# Swapping side chains on a minibinder for a GreA/GreB domain protein

A tryptophan juts from a helix of the target, a bacterial transcription elongation factor GreA/GreB C-terminal domain-containing protein. One turn away sits a glycine, which leaves open space beside the big flat ring. Our starting design, a 69-residue minibinder, lays two helices across this surface. Every structure and every binding effect described here is a computational prediction, not a measurement.

Target sequence: MPSWNRMGSAQAKSTAMAMWLARPEEVWMQKSTVIGAFRSVLAAELDAVERVAAMARDEVSSDETKQEGKYDTRATEASYLARGQAWRVAELRRLKAWFDVFDTERTTPETVGIGSLVEVDGTRSGWYLLGPVGGPTAEVDGVVVRLISPQSPMGRAMRGMEAEDAFEVTSPTGILDYEICRVL

Starting binder: NLKDLSPAELEEMKEAMLDHLDFMEFEAVQAYQKVLASGGSKEALAEFFKAYKQFEEYRDKFEEIFENQ

Folding the sequences together gives this model.
């Protein structure tokens, strides 16, 4: 039997053993593995976005050497695009920093909140990580995990819920029904 | 008028504006994902321009009301 450093009554030890034996299909979908996958994907995406943002800044500087007054509307749009891309770089840096300091060994609350890894079943079964903002997806052993914000339809619906709770999400194609299977 | 609001009413307004700001941020992030996915198509860039402009203007309004006093 594996050694568990959990002191307690025989009942507490029995509970720990039951949880251990019920884990085999969840070994590859552990929270630490999911967080690691997102760290890798975010690092790659941040590099790509920074290159695009650098190209946009160079284009604005080139446009500023042109006669600006005649094409003021286009210069204004280019300036908004440059600031928007710089804003997105800053957002991705914050998101990456959040993942970099995420403590995967800390016990997660039973209620869904930022930091929760949630498995749902229903109209479309899947895995969601509730982050501070939305971002790319990650893939763990062929299974897609979606990073969603608290403001997304799914995020708003599942916040504050627990395992075995049911919820609905309204979509353009109708009402989608879900049940929370796990909160990690 | 802001000066006519109680502290509780101001806090409720601040919370509502922060919630809307978070939603506008979500919309702008979603629009930028389409820019990356399309390789910078004109359609995706126009959508991002509109979403980001609305977000930036609302954020500036919020800061003017609550953070520049």
């Amino acid at each position: 039997m594996p050694s568990w450093n959990r002191m307690g009554s025989a009942q507490a030890k029995s509970t720990a053993m039951a949880m251990w034996l019920a884990r085999p299909e969840e070994v590859w979908m552990q929270k630490s593995t999911v967080i690691g996958a997102f760290r890798s994907v975010l690092a790659a995406e941040l590099d790509a976005v920074e290159r695009v943002a650098a190209m946009a800044r160079d284009e604005v500087s080139s446009d500023e050497t042109k006669q600006e007054g005649k094409y003021d509307t286009r210069a204004t749009e280019a300036s908004y695009l440059a600031r928007g891309q710089a804003w997105r770089v800053a957002e991705l840096r914050r998101l990456k920093a959040w993942f970099d300091v995420f403590d995967t060994e800390r016990t997660t609350p039973e209620t869904v909140g930022i930091g929760s890894l949630v498995e749902v079943d229903g109209t479309r079964s899947g895995w969601y990580l509730l982050g501070p903002v939305g971002g790319p997806t990650a893939e763990v052993d062929g299974v897609v995990v979606r990073l969603i914000s608290p403001q997304s339809p799914m995020g708003r619906a599942m916040r504050g819920m627990e395992a075995e709770d049911a919820f609905e999400v309204t979509s353009p194609t109708g009402i989608l029904d879900y049940e929370i299977c796990r909160v990690l | 008028n802001l000066k006519d609001l109680s502290p509780a009413e101001l806090e409720e307004m601040k919370e509502a504006m922060l919630d809307h700001l978070d939603f506008m941020e979500f919309e702008a992030v979603q629009a930028y994902q389409k820019v990356l996915a399309s390789g910078g198509s004109k359609e995706a860039l126009a959508e991002f321009f509109k979403a980001y402009k609305q977000f930036e203007e609302y954020r500036d309004k919020f800061e003017e009301i609550f953070e520049n006093q």

The tryptophan is the target's W87, and the glycine is its G84. Each mutant is made from the parent sequence, meaning the best design so far, and compared with it. Swapped residues always belong to the binder.

1. The first mutant combines E25->Q in helix 1 with F55->D in helix 2. Both original residues rest against the target's W87, and E25 also sits near the like-charged target residue E91. Following these swaps, the complex shows severely impaired predicted binding. The binder cannot be placed reliably. Any relief of charge repulsion is probably outweighed by trading an aromatic neighbour of W87 for a small, charged one.

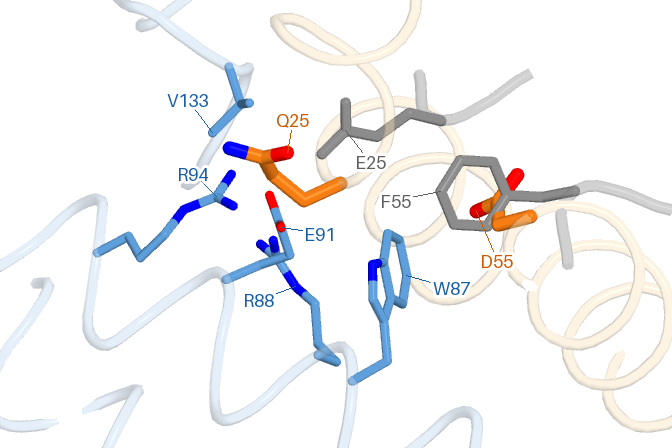
E25->Q and F55->D near target W87, R88 and E91, with old side chains in gray, new ones in orange and target residues in blue. Throughout, dashed lines are the polar contacts of just the one model drawn; only those that persist from model to model count as bonds in the text.

2. Next come D19->S in helix 1 and A46->R in helix 2. D19 grazes the target's Q151, while A46 has no lasting contact. Set against the parent sequence, this mutant has superior predicted binding, and both swaps are carried forward. S19 brushes target P153, R46 forms a salt bridge with target E77, and binder L36 now reaches target V52. The new charge pair may help, as may the smaller, neutral serine, but their effects cannot be separated here.

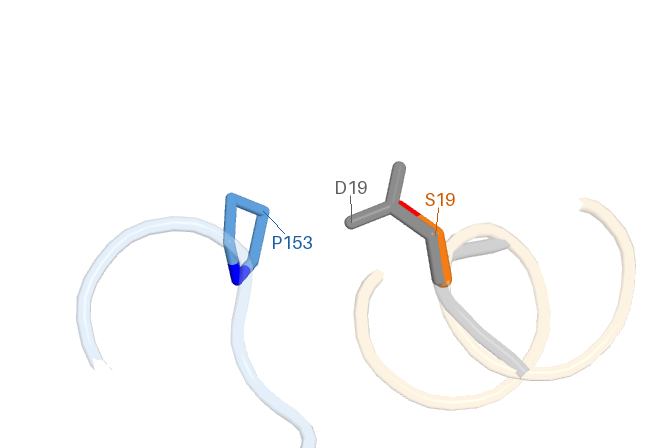
D19->S beside target P153.

3. L18->N and Q33->Y both fall in helix 1. L18 lightly touches the target's Q151 and R156, and Q33 hydrogen bonds to its E45. What the pair does, basically, is cut predicted binding sharply. Y33 hydrogen bonds to target E45 and R88 and leans on P136, but N18 makes no steady contact. Elsewhere, binder E15 loses its salt bridge to target R156, while binder D22 and Y52 slip off target S152 and Y80, respectively. The local gains seem to come at the cost of the wider fit.

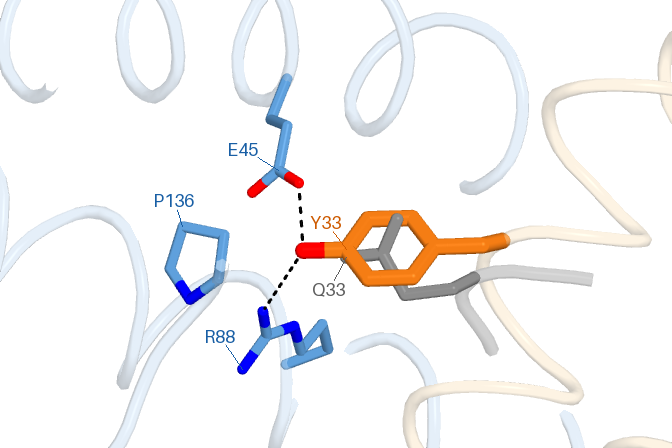
Q33->Y among target E45, R88 and P136.

4. F49->W and Y52->I change two aromatics in helix 2. F49 lies against the target's E77, Y80 and L81, and Y52 covers its Y80, R83, G84 and W87. With these swaps in place, the target is predicted to be engaged far worse than by the parent sequence. No dependable binding arrangement emerges. Tryptophan may be too bulky at 49, or short, branched isoleucine may fail to fill the space over G84.

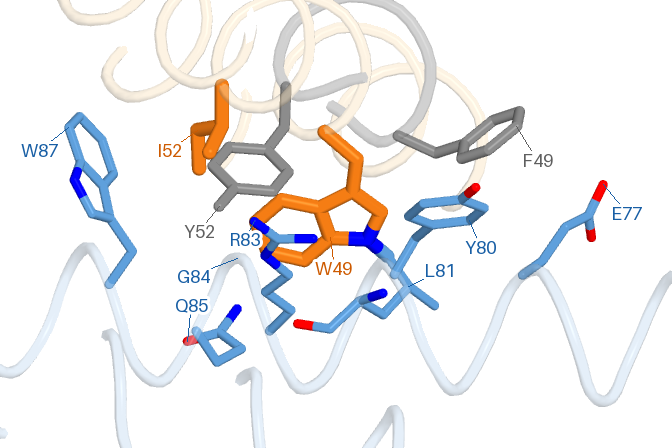
F49->W and Y52->I against target E77, Y80, L81, R83, G84 and W87.

5. This mutant carries H20->R and R46->S. H20 has no regular partner on the target, while R46 makes the salt bridge to target E77. Applied to this binder, the swaps are predicted to be roughly neutral for binding, and the parent sequence stays. R20 also finds no partner, and S46 only skims E77. The bridge therefore looks dispensable, which cautions against crediting it for the gain in mutant 2.

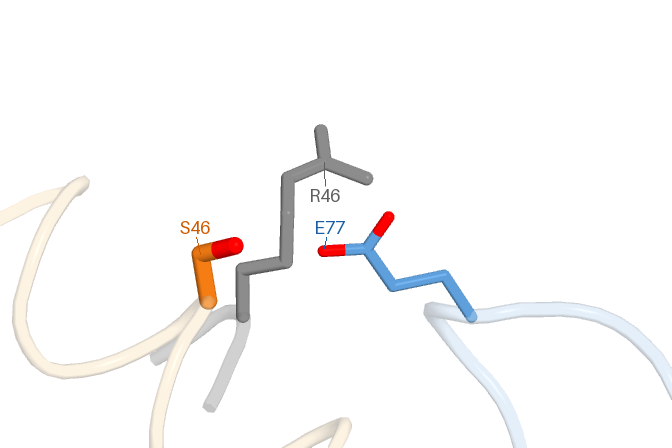
R46->S beside target E77.

6. Y52->L is paired with E56->K, one turn along helix 2. Y52 spans the target's surface from Y80 to W87, and E56 touches target Y80 and forms a salt bridge with R83. All told, the mutant is expected to bind much more weakly. Its position on the target is uncertain. Either swap could be responsible: leucine lacks the broad ring, and lysine puts a positive charge where it would face an arginine.

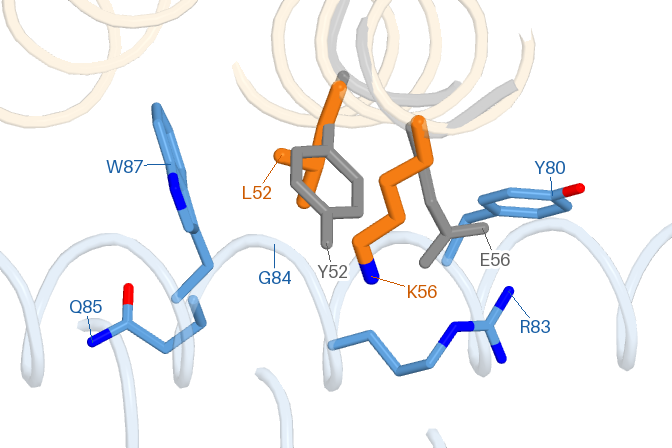
Y52->L and E56->K near target Y80, R83, G84 and W87.

7. Two leucines in helix 1 change, through L18->F and L36->M. L18 is at the fringe of the target's Q151 and R156, while L36 nestles among its A48, V49 and V52. Following the swaps, the modelled complex shows impaired binding. F18 holds no steady contact, and M36 keeps A48 and V49 but loses V52. Binder E15, D22 and Q33 also lose their respective links to target R156, S152 and E45. Leucine's branched shape may suit this small hydrophobic patch better than flexible methionine, though the swap at 18 could matter too.

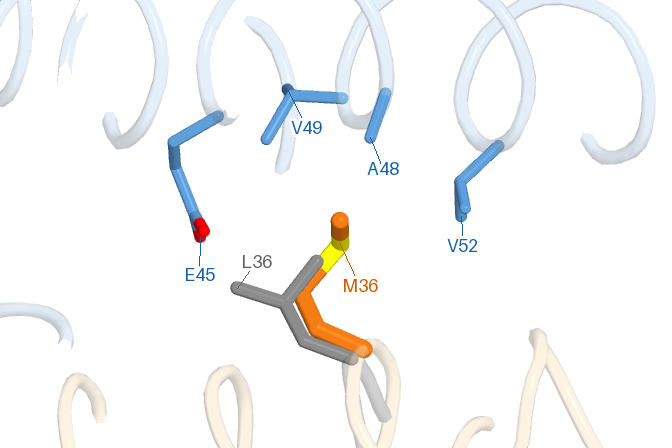
L36->M against target E45, A48, V49 and V52.

8. Here the swaps are L10->Q and Y52->F. L10, in helix 1, has no stable target contact, whereas Y52 meets target Y80, R83, G84 and W87. Compared with the parent sequence, the mutant's computed binding is inferior. F52 retains all those partners except Y80. Binder E56 also parts from target Y80, and binder F48 from target L81. Tyrosine's hydroxyl plausibly helps seat helix 2, although an indirect effect of Q10 remains possible.

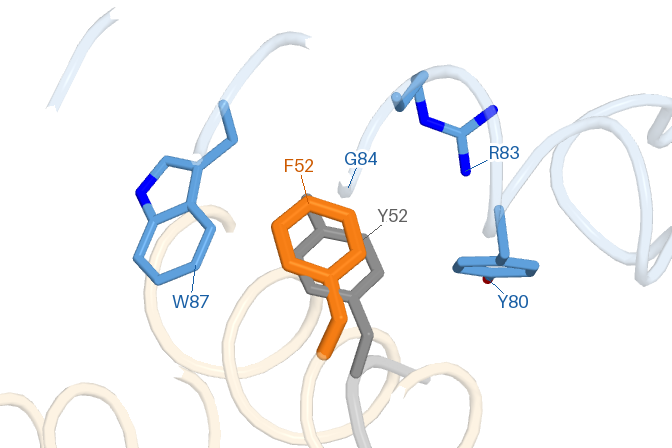
Y52->F among target Y80, R83, G84 and W87.

9. D22->L comes with F55->V. D22, in helix 1, hydrogen bonds to S149 and sits against S152 in a target loop, while F55 leans on target W87. What these swaps do is greatly reduce predicted binding. The complex is too uncertain to read contacts from. Leucine's side chain cannot make the hydrogen bond, and valine offers W87 much less surface, so both are plausible causes.

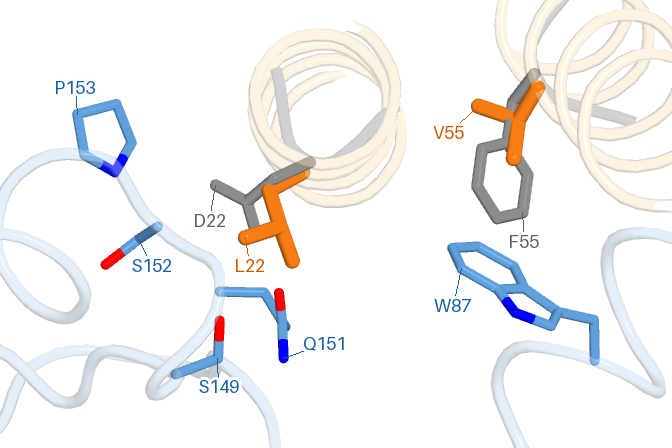
D22->L and F55->V with target W87, S149, Q151, S152 and P153.

10. G40->I alters the loop between the binder's helices, and F49->K alters helix 2. G40 has no consistent target contact, and F49 sits on target E77, Y80 and L81. With both in place, the target is engaged far worse in the prediction. The binder has no well-defined placement. Lysine could in principle pair with E77, but is probably a poor substitute for a ring against Y80 and L81. Losing glycine might also strain the loop.

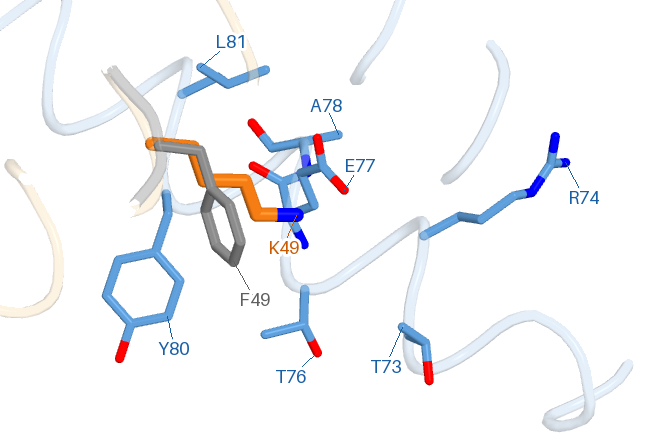
F49->K near target E77, Y80 and L81.

11. K53->H and R59->V both lie in helix 2. K53 rests along the target's Y80, and R59 just reaches its W87. Applied together, they are predicted to be strongly detrimental to binding. H53 stays against Y80 and adds a hydrogen bond to it, while binder E57 loses its own hydrogen bond to Y80 and V59 makes no steady contact. These modest changes do not explain so large a drop.

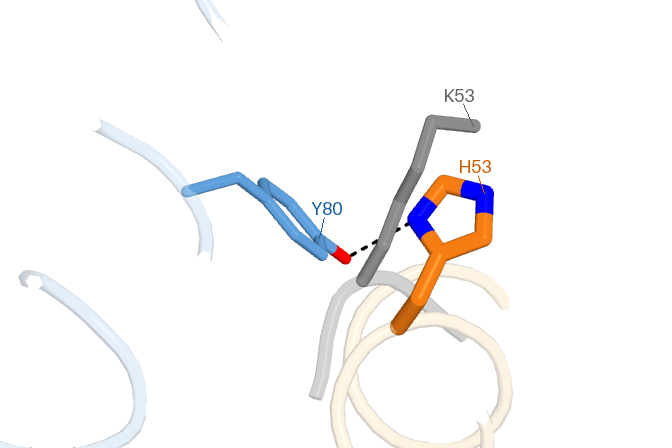
K53->H beside target Y80.

12. V35->I and F55->L each exchange one hydrophobic side chain for another. V35 grazes target V52, and F55 lies against target W87. All told, this mutant is computed to bind far more weakly, and no trustworthy docking emerges. Aspartate, valine and leucine at 55 have now all accompanied large losses. That suggests W87 favors an aromatic neighbour here, although each came with a second swap.

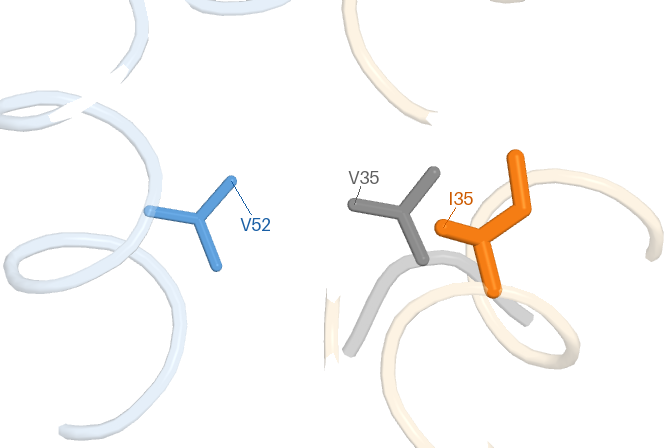
V35->I beside target V52.

13. F26->Q and Y32->H replace two aromatics in helix 1. F26 has no steady contact in the current parent sequence. Y32 touches the target's V49, Q85 and R88 and hydrogen bonds to Q85. Following these swaps, the complex shows improved predicted binding, and both join the parent sequence. Q26 stays off the target, and H32 keeps only R88. Binder D22 gains target P153, while binder Q33 loses its hydrogen bond to target E45. The contacts offer no clear explanation, though a smaller residue at either position might let the helix settle better.

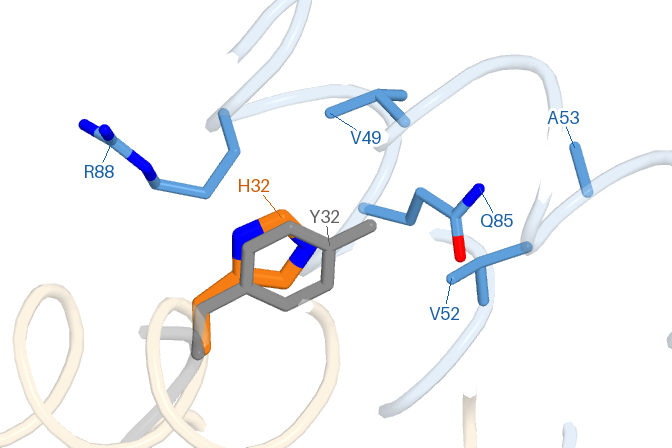
Y32->H among target V49, Q85 and R88.

14. This mutant has E25->W and L45->I. E25 lies against target W87 and close to the like charge of E91, while binder L45, in helix 2, touches target L81. Set against the new parent sequence, its predicted binding is far inferior. Where the binder sits is unclear. A second tryptophan may crowd W87, or isoleucine's branch near the backbone may spoil the fit at L81.

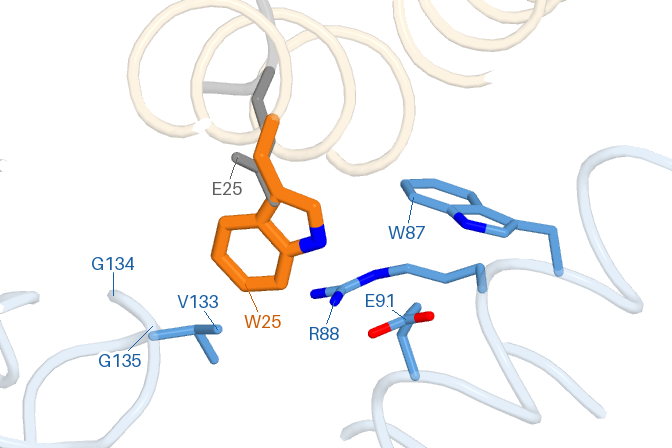
E25->W near target W87, R88 and E91.

15. H32->E is combined with F49->N. H32 leans on the target's R88, and F49 on its E77, Y80 and L81. What the combination does is lower expected binding by a wide margin. No reliable structure shows whether E32 pairs with R88. Loss of the ring at 49 is a likely contributor, since mutants 4 and 10 also replace F49 and also fare badly.

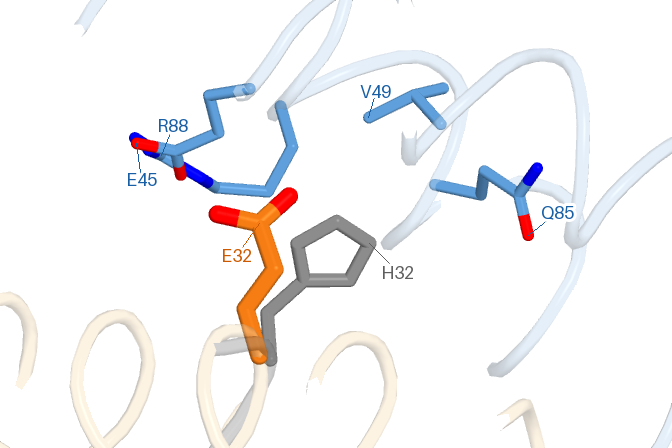
H32->E near target E45, V49, Q85 and R88.

16. H32->Q comes with the loop swap G39->S. H32 contacts target R88, and G39 brushes target M55. With these in place, the target is predicted to be engaged about as well as by the parent sequence, which is retained. Q32 hydrogen bonds to target Q85, and S39 has no lasting contact. Binder D22 trades target P153 for S149 and Q151, while binder L36 and F48 lose touch with target E45 and L81, respectively. The gains and losses may simply balance.

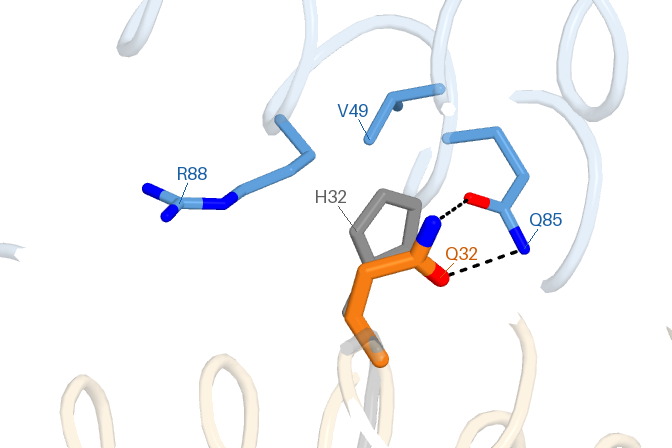
H32->Q among target V49, Q85 and R88.

17. L36->Y and Y52->L add a ring to helix 1 and remove one from helix 2. Binder L36 sits among target E45, A48, V49 and V52, and binder Y52 covers target Y80, R83, G84 and W87. Applied to this binder, the pair is predicted to be highly detrimental to binding. No convincing placement results. Tyrosine may overfill the patch at 36, and the loss fits the other mutants in which Y52 is replaced.

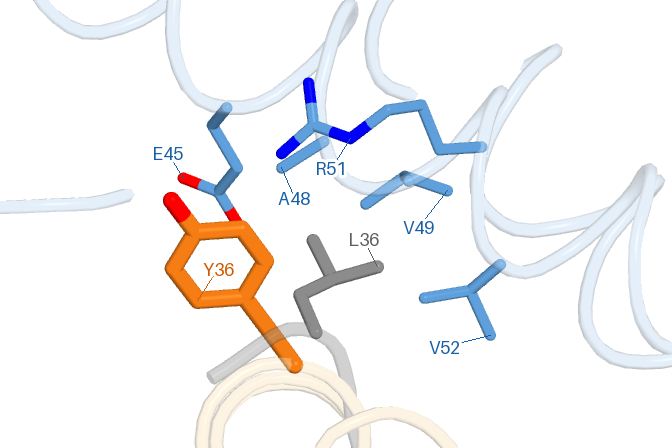
L36->Y against target E45, A48, V49 and V52.

The best design overall is mutant 13, which carries D19->S, F26->Q, Y32->H and A46->R. It is predicted to bind far better than the starting design, and its interface is modelled with confidence.

Final binder: NLKDLSPAELEEMKEAMLSHLDFMEQEAVQAHQKVLASGGSKEALREFFKAYKQFEEYRDKFEEIFENQ

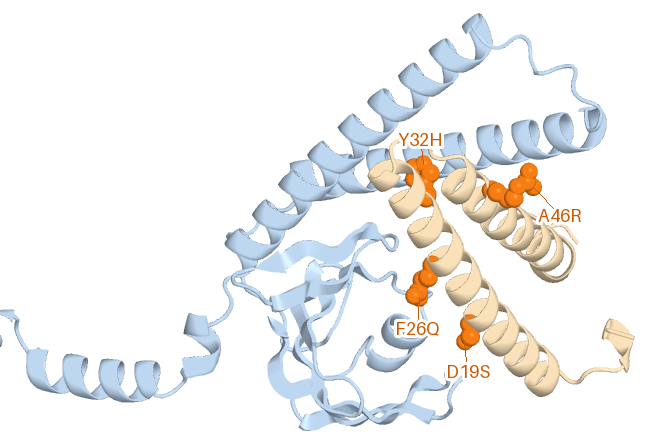
The whole final complex, with the target in pale blue, the binder in pale orange and side chains that differ from the start as orange spheres.

So what does this target want from a binder? The predictions favor an aromatic face on helix 2: F49 against target Y80 and L81, Y52 over target G84, and F55 beside target W87. Binder L45 and F48 add hydrophobic contact at target L81, while binder E25, A28 and V29 flank W87 from helix 1. A leucine at 36 appears to suit the target's A48, V49 and V52. Because every mutant carries two swaps, these preferences are inferences.

Around that core, the favored design is polar. Binder E56 pairs with target R83, binder K53 and E57 meet target Y80, binder D22 sits against target S152 and P153, and binder E15 and S19 hold target R156. Position 32 accommodates histidine or glutamine, and position 46 does not seem to need its arginine.

The predictions argue against replacing F49, Y52 or F55, even with similar side chains, and suggest avoiding a positive charge at 56 or extra bulk at 25 and 36. They also favor judging the interface as a whole, since a new hydrogen bond in one place can come with a poorer fit elsewhere.